The target was a Post-SET domain-containing protein from Actinomycetes bacterium, possibly a single domain of it: MTGRDEKPKPAERDLLSEVNAHVHAAARRFQGVEPEPDHWEFTCECGAPDCREAVSLTLAEYEAQRAAGQPVVAPGHRRHA

The starting binder was a 114-residue nanobody: QVQLVESGGGLVQAEGSLRLSCLVSGDTFDTALLGWYRQAPGKQREFVARILTELARSYADSVRGRFTISKDNSKKTLYLQMGSLQPEDTAVYYCRLRSSNVYWGQGTQVTVSS

In silico complex, binder last:
């Protein structure tokens, strides 16, 4: 049986992307209300089995990553297909 | 209505650890934006960390990687685990709750000696 090699990313990486979307949704309720920096801790989506690094982004930075189709990854990390 | 009481401050040596607690009375804890701030003598109060859910947290750059904020909704208690403490972390630490209003605790002194 042959199918397309464009299978979705492993379920674990999809889960991490969903977790980060949840962080964004929760944090948006306070966007513009607080005077503090609006950085939030997101989870690195590189997919490495031992990676649990946090990624500090503003909500605008996170939104830009999603709009560009780019994963949230820690410095020097890359998400592999 | 809402009262915040910090505890856990004290004297600790550099590179040491300390855990602060903030007990919140009132009925908005679970959905509020909770945070820790600190003020050293002669300086303005500064942001340290905040938490909205166990997955939605934020830290000042100066403490990121050394401090961990957490909360226990069943105990209505906010925590700050402070590790790798340095003399520059010496300050009065305040917990803060934001809901429809903003509430502050009285503060707890943390002193880091070398």
């Amino acid at each position: 049986m042959t199918g397309r090699d464009e299978k979705p990313k492993p379920a674990e990486r999809d889960l991490l992307s969903e977790v980060n979307a949840h962080v964004h949704a929760a944090a948006r309720r306070f966007q513009g209300v607080e005077p503090e920096p609006d950085h939030w801790e997101f989870t690195c989506e590189c997919g490495a089995p031992d990676c649990r690094e946090a990624v500090s982004l503003t909500l605008a930075e996170y939104e830009a990553q999603r709009a560009a189709g780019q994963p949230v990854v820690a410095p020097g990390h890359r998400r592999h297909a | 209505q809402v009262q915040l009481v910090e505890s856990g401050g004290g004297l600790v040596q550099a590179e040491g650890s300390l855990r602060l607690s903030c007990l919140v009375s009132g009925d908005t804890f679970d959905t509020a934006l909770l945070g820790w701030y600190r003020q050293a003598p002669g300086k303005q109060r500064e942001f340290v960390a905040r938490i909205l859910t166990e997955l939605a947290r934020s830290y000042a750059d100066s403490v990121r990687g050394r401090f961990t904020i957490s909360k226990d909704n069943s105990k209505k208690t906010l925590y700050l685990q402070m590790g790798s403490l340095q003399p520059e972390d010496t300050a009065v630490y305040y917990c803060r709750l934001r809901s429809s209003n903003v509430y502050w605790g009285q503060g707890t002194q943390v002193t880091v000696s070398s």

The site comprised helical target residues (Val19, Val23, Ala26, Phe30), a loop (Glu34 to His39) and strand residues (Trp40, Glu41, Ser56). The binder's CDR2 lay across the helical residues and ran alongside the strand. From its CDR3, Arg96 and Arg98 formed salt bridges with target Glu34, while its framework Arg64 paired with target Glu41. Numbering is sequential along each chain and follows no antibody scheme.

All structures and binding outcomes here are predictions from modelled interfaces, and none was measured. Each step was made on the running best and compared with it.

## Step 1: L52F/R98P

Binder Leu52 rested against target Ala26, Phe30 and Trp40, and binder Arg98 touched Phe30 while pairing with Glu34. Replacing both brought a large predicted loss, and the complex could not be modelled reliably. Phenylalanine may have been too bulky, while proline removed a charge and constrained CDR3. Either could have been responsible.

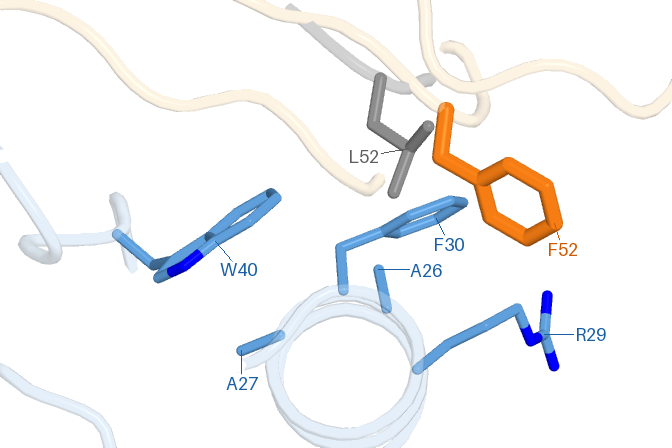
L52F near target Ala26, Phe30 and Trp40, with the old side chain gray, the new one orange and the target's residues blue. Throughout, dashed lines are the polar contacts of just the one model drawn; the discussion ignores those that don't recur across predictions.

## Step 2: A56I

The methyl group of binder Ala56 sat against target Val23 and Trp40. Isoleucine there was expected to reduce affinity sharply. No dependable binding geometry emerged, so the reason is an inference: although the surroundings were hydrophobic, they probably lacked room for a larger, branched side chain.

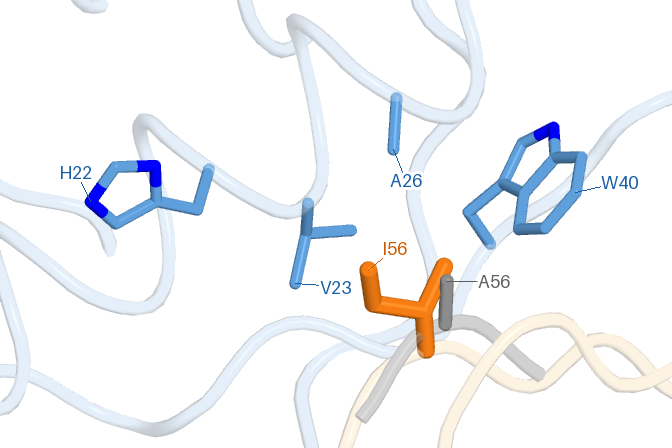
A56I with target His22, Val23, Ala26 and Trp40.

## Step 3: L52D/R57K

Binder Leu52 touched target Ala26, Phe30 and Trp40, and the backbone of binder Arg57 hydrogen-bonded to that of target Glu41. The double replacement was predicted to be highly deleterious and left the binder's placement uncertain. Lysine kept the positive charge, whereas aspartate put a carboxylate against a nonpolar surface. That made L52D the likelier cause, though this step did not isolate it.

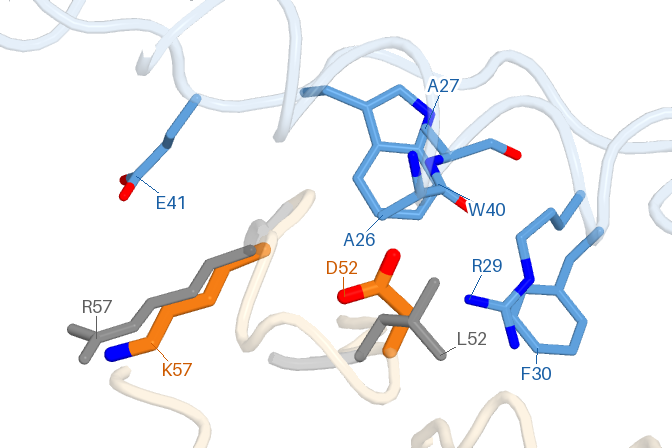
L52D/R57K with target Ala26, Phe30, Trp40 and Glu41.

## Step 4: L55Y/A56G

Binder Leu55 lay against target Val19, and binder Ala56 against Val23 and Trp40. The predicted effect of replacing them was negative.

Tyr55 still reached Val19, but Gly56 only grazed Val23, Trp40 and Glu41. Some contacts appeared elsewhere, including binder Leu33 with target Trp40, while binder Arg64 lost its salt bridge to Glu41. Glycine may have left a gap and loosened CDR2, although its effect could not be separated from the tyrosine's.

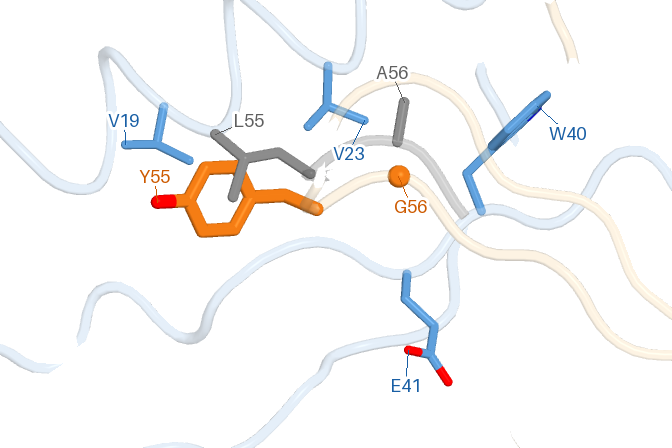
L55Y/A56G with target Val19, Val23, Trp40 and Glu41.

## Step 5: A56P/R57I

Binder Ala56 contacted target Val23 and Trp40, just before the backbone hydrogen bond from binder Arg57 to Glu41. Changing both was predicted to be very harmful, and no trustworthy complex resulted. Proline restricts backbone angles and isoleucine branches close to the main chain, so either might have disturbed the pairing with the target's strand.

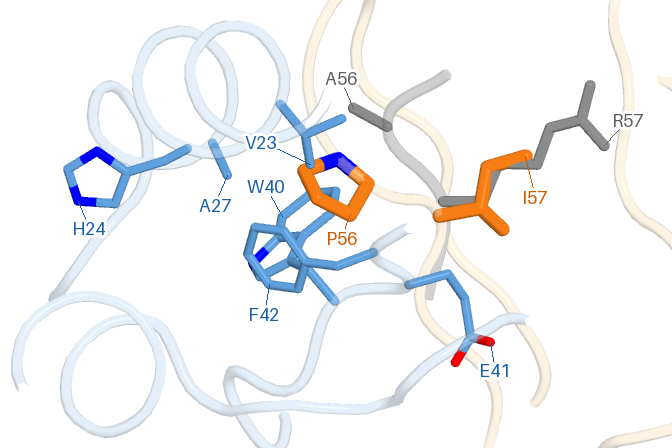
A56P/R57I laid onto the earlier design's pose, with target Val23, Trp40, Glu41 and Phe42.

## Step 6: L55Y/R57L

Binder Leu55 touched target Val19, and binder Arg57 held Glu41 through its backbone. These replacements were expected to enhance affinity, and the variant became the running best.

Tyr55 stayed on Val19, while Leu57 kept the backbone bond and added side-chain contact with Glu41. Binder Arg50 gained a hydrogen bond to the backbone of target His39, although binder Ser58 lost touch with Trp40, and binder Arg64 with target Ser56. CDR2 may have settled better along the strand, but the credit belonged to the pair. Tyrosine's presence here also cast more suspicion on the glycine in step 4.

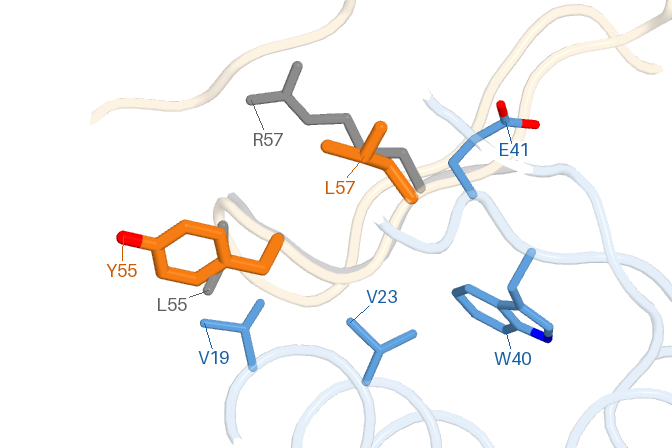
L55Y/R57L with target Val19, Val23, Trp40 and Glu41.

## Step 7: R50E/L52E

Binder Arg50 hydrogen-bonded to the backbones of target Pro37 and His39 and leaned on Trp40, while binder Leu52 now touched Ala26 and Phe30. Glutamate at both positions gave a large predicted loss, with no credible docked arrangement. Glutamate cannot donate hydrogen bonds to backbone carbonyls as arginine does, and the added negative charges were probably unwelcome near target Glu34 and Glu36.

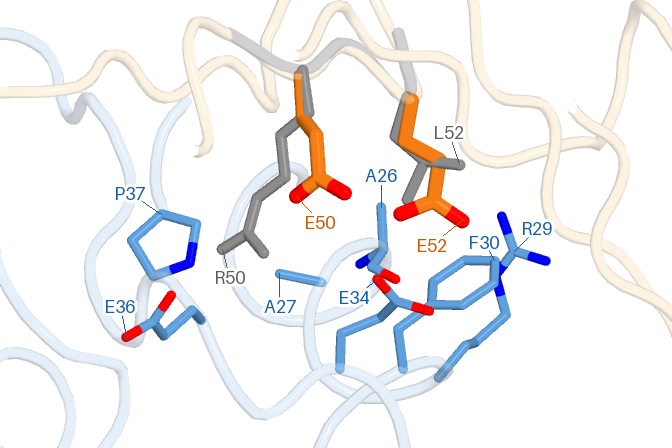
R50E/L52E laid onto the earlier design's pose, with target Ala26, Phe30, Glu34, Glu36 and Pro37.

## Step 8: L52D

Binder Leu52, against target Ala26 and Phe30, was this time replaced alone. Aspartate was predicted to be strongly deleterious, and the binding mode was again unresolved. Stripping water from a carboxylate is costly, and these nonpolar neighbours presumably offered nothing in return. This replacement could by itself have accounted for step 3.

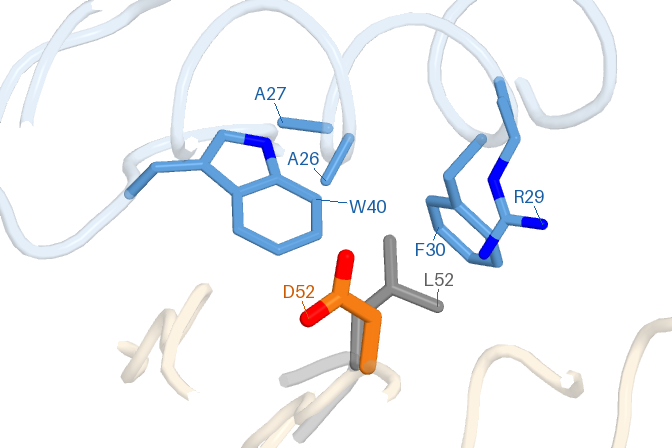
L52D with target Ala26, Ala27, Arg29, Phe30 and Trp40.

## Step 9: T31I

Binder Thr31, in CDR1, only brushed target Arg29. Isoleucine was predicted to be neutral, and the running best stood. Ile31 made faint contact with Arg29 and Phe30, and binder Arg98 drew against Glu34. The side chain at 31 seemed too peripheral for extra hydrophobic surface to matter.

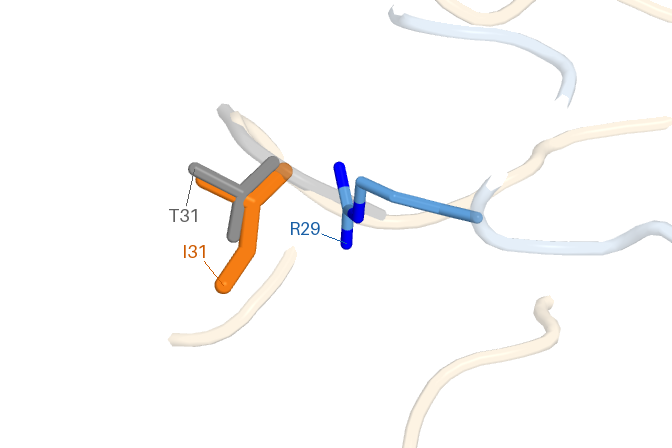
T31I beside target Arg29.

## Step 10: S58T

Binder Ser58 hydrogen-bonded to the backbone of target His39. Threonine was predicted to be beneficial and was carried into the new running best.

Thr58 preserved that bond and also nestled against Pro37 and His39. Binder Tyr59 gained a backbone hydrogen bond to target Glu41, and binder Arg98 added contact with Glu34. Threonine keeps serine's hydroxyl, adds a methyl group and favors an extended backbone, so it probably both filled space and steadied this segment.

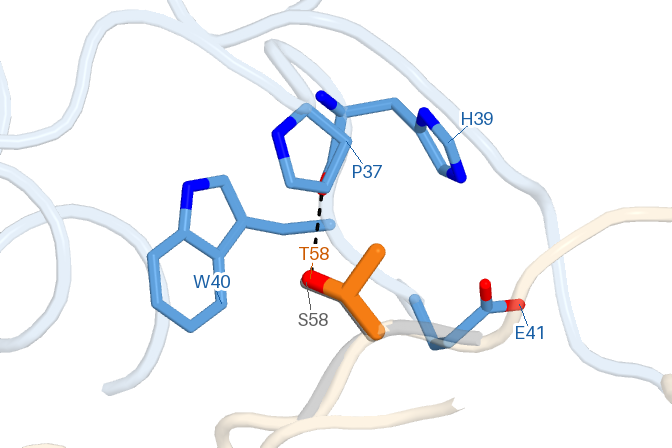
S58T with target Pro37, His39, Trp40 and Glu41.

## Step 11: T31I

With Thr58 in place, binder Thr31 lightly touched target Arg29 and Phe30. Isoleucine was again predicted to be harmless, with no benefit, and was not kept. Its contacts were just as faint, consistent with a position on the rim of the interface.

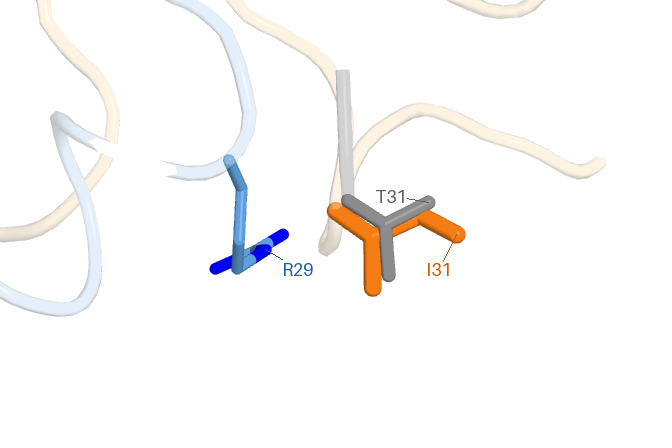
T31I next to target Arg29.

## Step 12: A56P

Binder Ala56, still against target Val23 and Trp40, was changed to proline alone. The predicted effect was strongly negative.

Pro56 left those residues and only skimmed Glu41, while binder Leu57 took over the contact with Val23 and Trp40. Binder Tyr59 lost its backbone bond to Glu41. Proline had apparently pushed CDR2 out of register, and it may have contributed to the loss in step 5 as well.

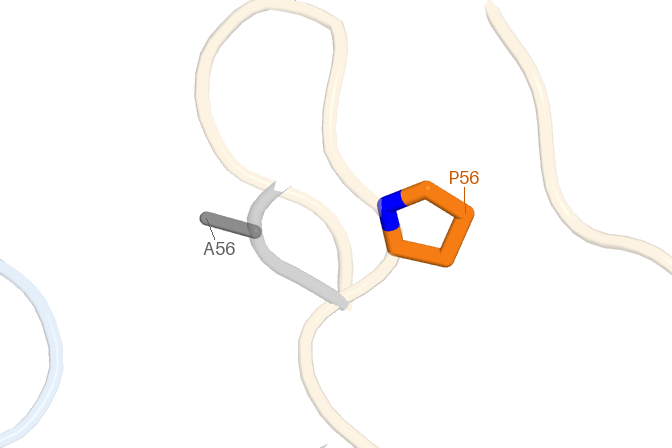
A56P with the old binder laid onto the new pose, where no target residue is close enough to be drawn.

## Step 13: Y55F

Binder Tyr55 lay against target Val19. Removing its hydroxyl was expected to leave affinity about the same, and tyrosine was retained. Phe55 made the same contact, which suggested that the ring did the work and the hydroxyl added little.

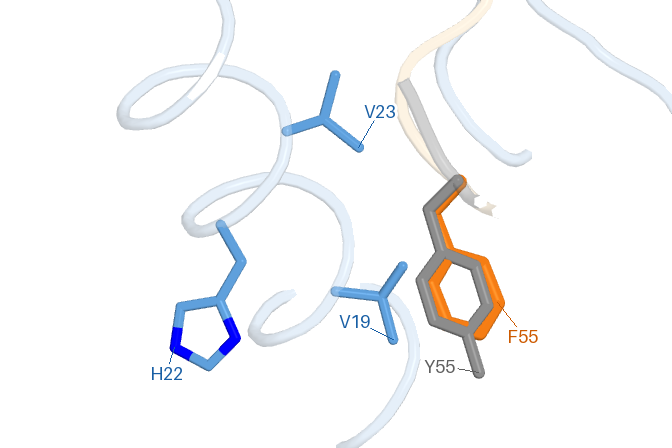
Y55F with target Val19, His22 and Val23.

## Step 14: R50T/T53I

Binder Arg50 bonded to the backbones of target Pro37 and His39 and touched Trp40, whereas binder Thr53 had only marginal contact with His22 and Ala26. Replacing both was predicted to be severely harmful, and the binder could not be placed with confidence. Threonine was probably too short to reproduce arginine's bonds. As in step 7, however, Arg50 was not replaced alone, so its importance remained an inference.

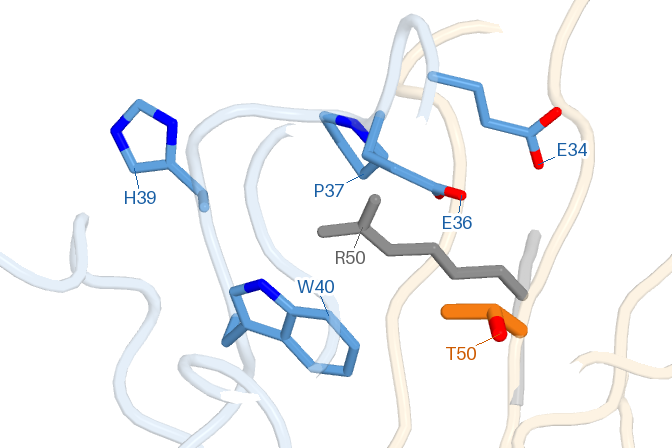
R50T with target Glu34, Glu36, Pro37, His39 and Trp40.

## Step 15: Y55E

The ring of binder Tyr55, resting on target Val19, was exchanged for glutamate. This was expected to reduce affinity. Glu55 still touched Val19, so the contacts alone did not explain the loss. A charged, flexible side chain probably covered the valine less favorably than either aromatic ring had.

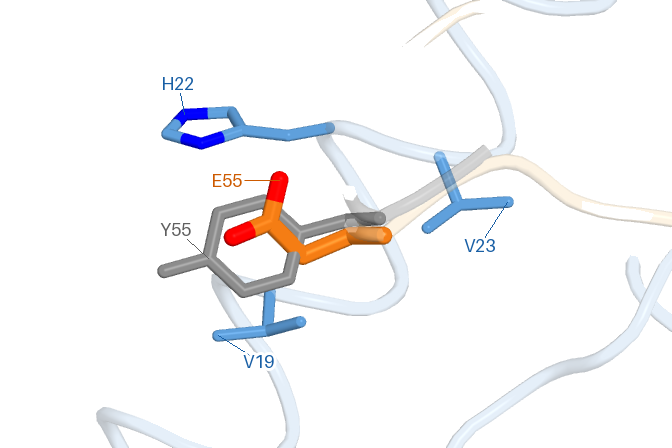
Y55E with target Val19, His22 and Val23.

## Step 16: L57Q

Binder Leu57 shared a backbone hydrogen bond with target Glu41. Glutamine produced a large predicted loss.

Gln57 kept that bond, but binder Tyr59 lost its backbone bonds to target His39 and Glu41. Leucine may have helped hold the neighbouring backbone against the strand. Polarity alone was not a sufficient explanation, since the starting design had accommodated arginine here.

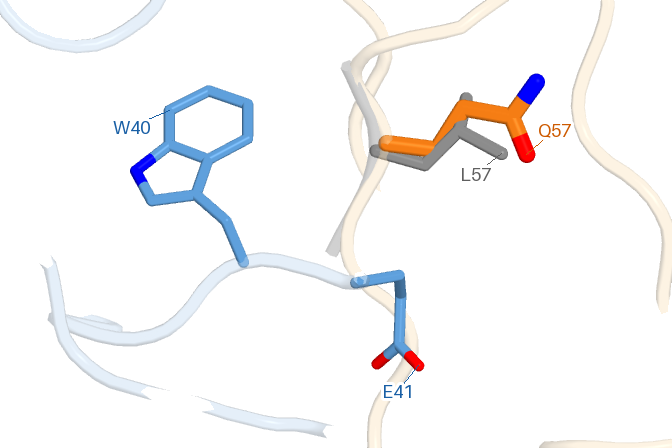
L57Q with target Trp40 and Glu41.

## Step 17: L52V

Binder Leu52 touched target Ala26 and Phe30. Shortening it to valine was predicted to be helpful, and this variant became the running best.

Val52 kept both neighbours and restored the contact with Trp40 that leucine had made at the start. A compact nonpolar side chain may have let CDR2 sit closer. That reading fitted the earlier losses in variants carrying phenylalanine, aspartate or glutamate here, though only aspartate had been tried alone.

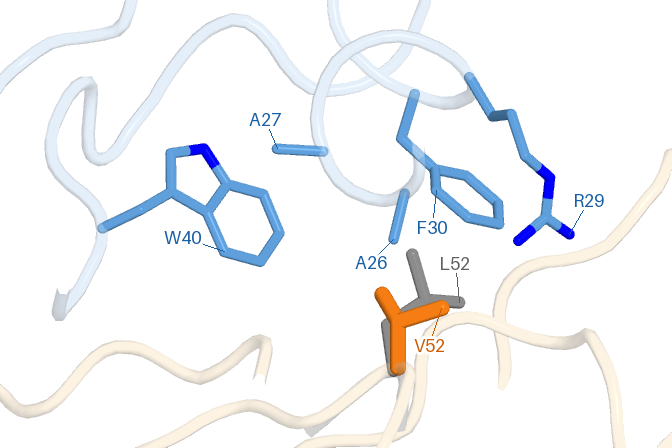
L52V with target Ala26, Ala27, Arg29, Phe30 and Trp40.

## The resulting design

The best design overall carried L52V/L55Y/R57L/S58T, all in CDR2. It had a confidently modelled interface and a large predicted gain over the start: QVQLVESGGGLVQAEGSLRLSCLVSGDTFDTALLGWYRQAPGKQREFVARIVTEYALTYADSVRGRFTISKDNSKKTLYLQMGSLQPEDTAVYYCRLRSSNVYWGQGTQVTVSS

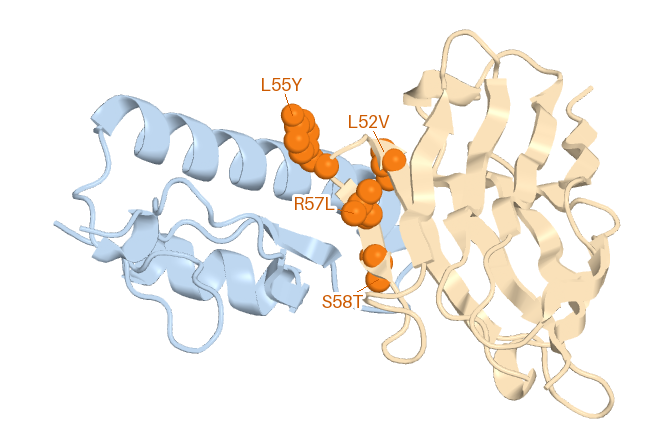
The final complex, with the target pale blue, the binder pale orange and the side chains that differ from the start shown as orange spheres.

## What the target wants from a binder

Against the target's hydrophobic face, the predictions favor closely sized nonpolar side chains: valine at binder position 52 for Ala26, Phe30 and Trp40, alanine at 56 for Val23, and tyrosine or phenylalanine at 55 for Val19. Along target Pro37 to Glu41, they favor Leu57 and Thr58, with binder residues 57 to 59 positioned for hydrogen bonding to the target's backbone.

The best models also kept binder Arg50 on the backbone of Pro37 and His39, Arg96 and Arg98 on Glu34, and Arg64 on Glu41, although none of these arginines was tested alone. Binder position 31 accepted threonine or isoleucine equally.

The predictions argue against acidic residues at 52 or 55, isoleucine or proline at 56, and glutamine at 57. With less certainty, because they came in pairs, they also discourage phenylalanine at 52, glycine at 56, and giving up Arg50 or Arg98.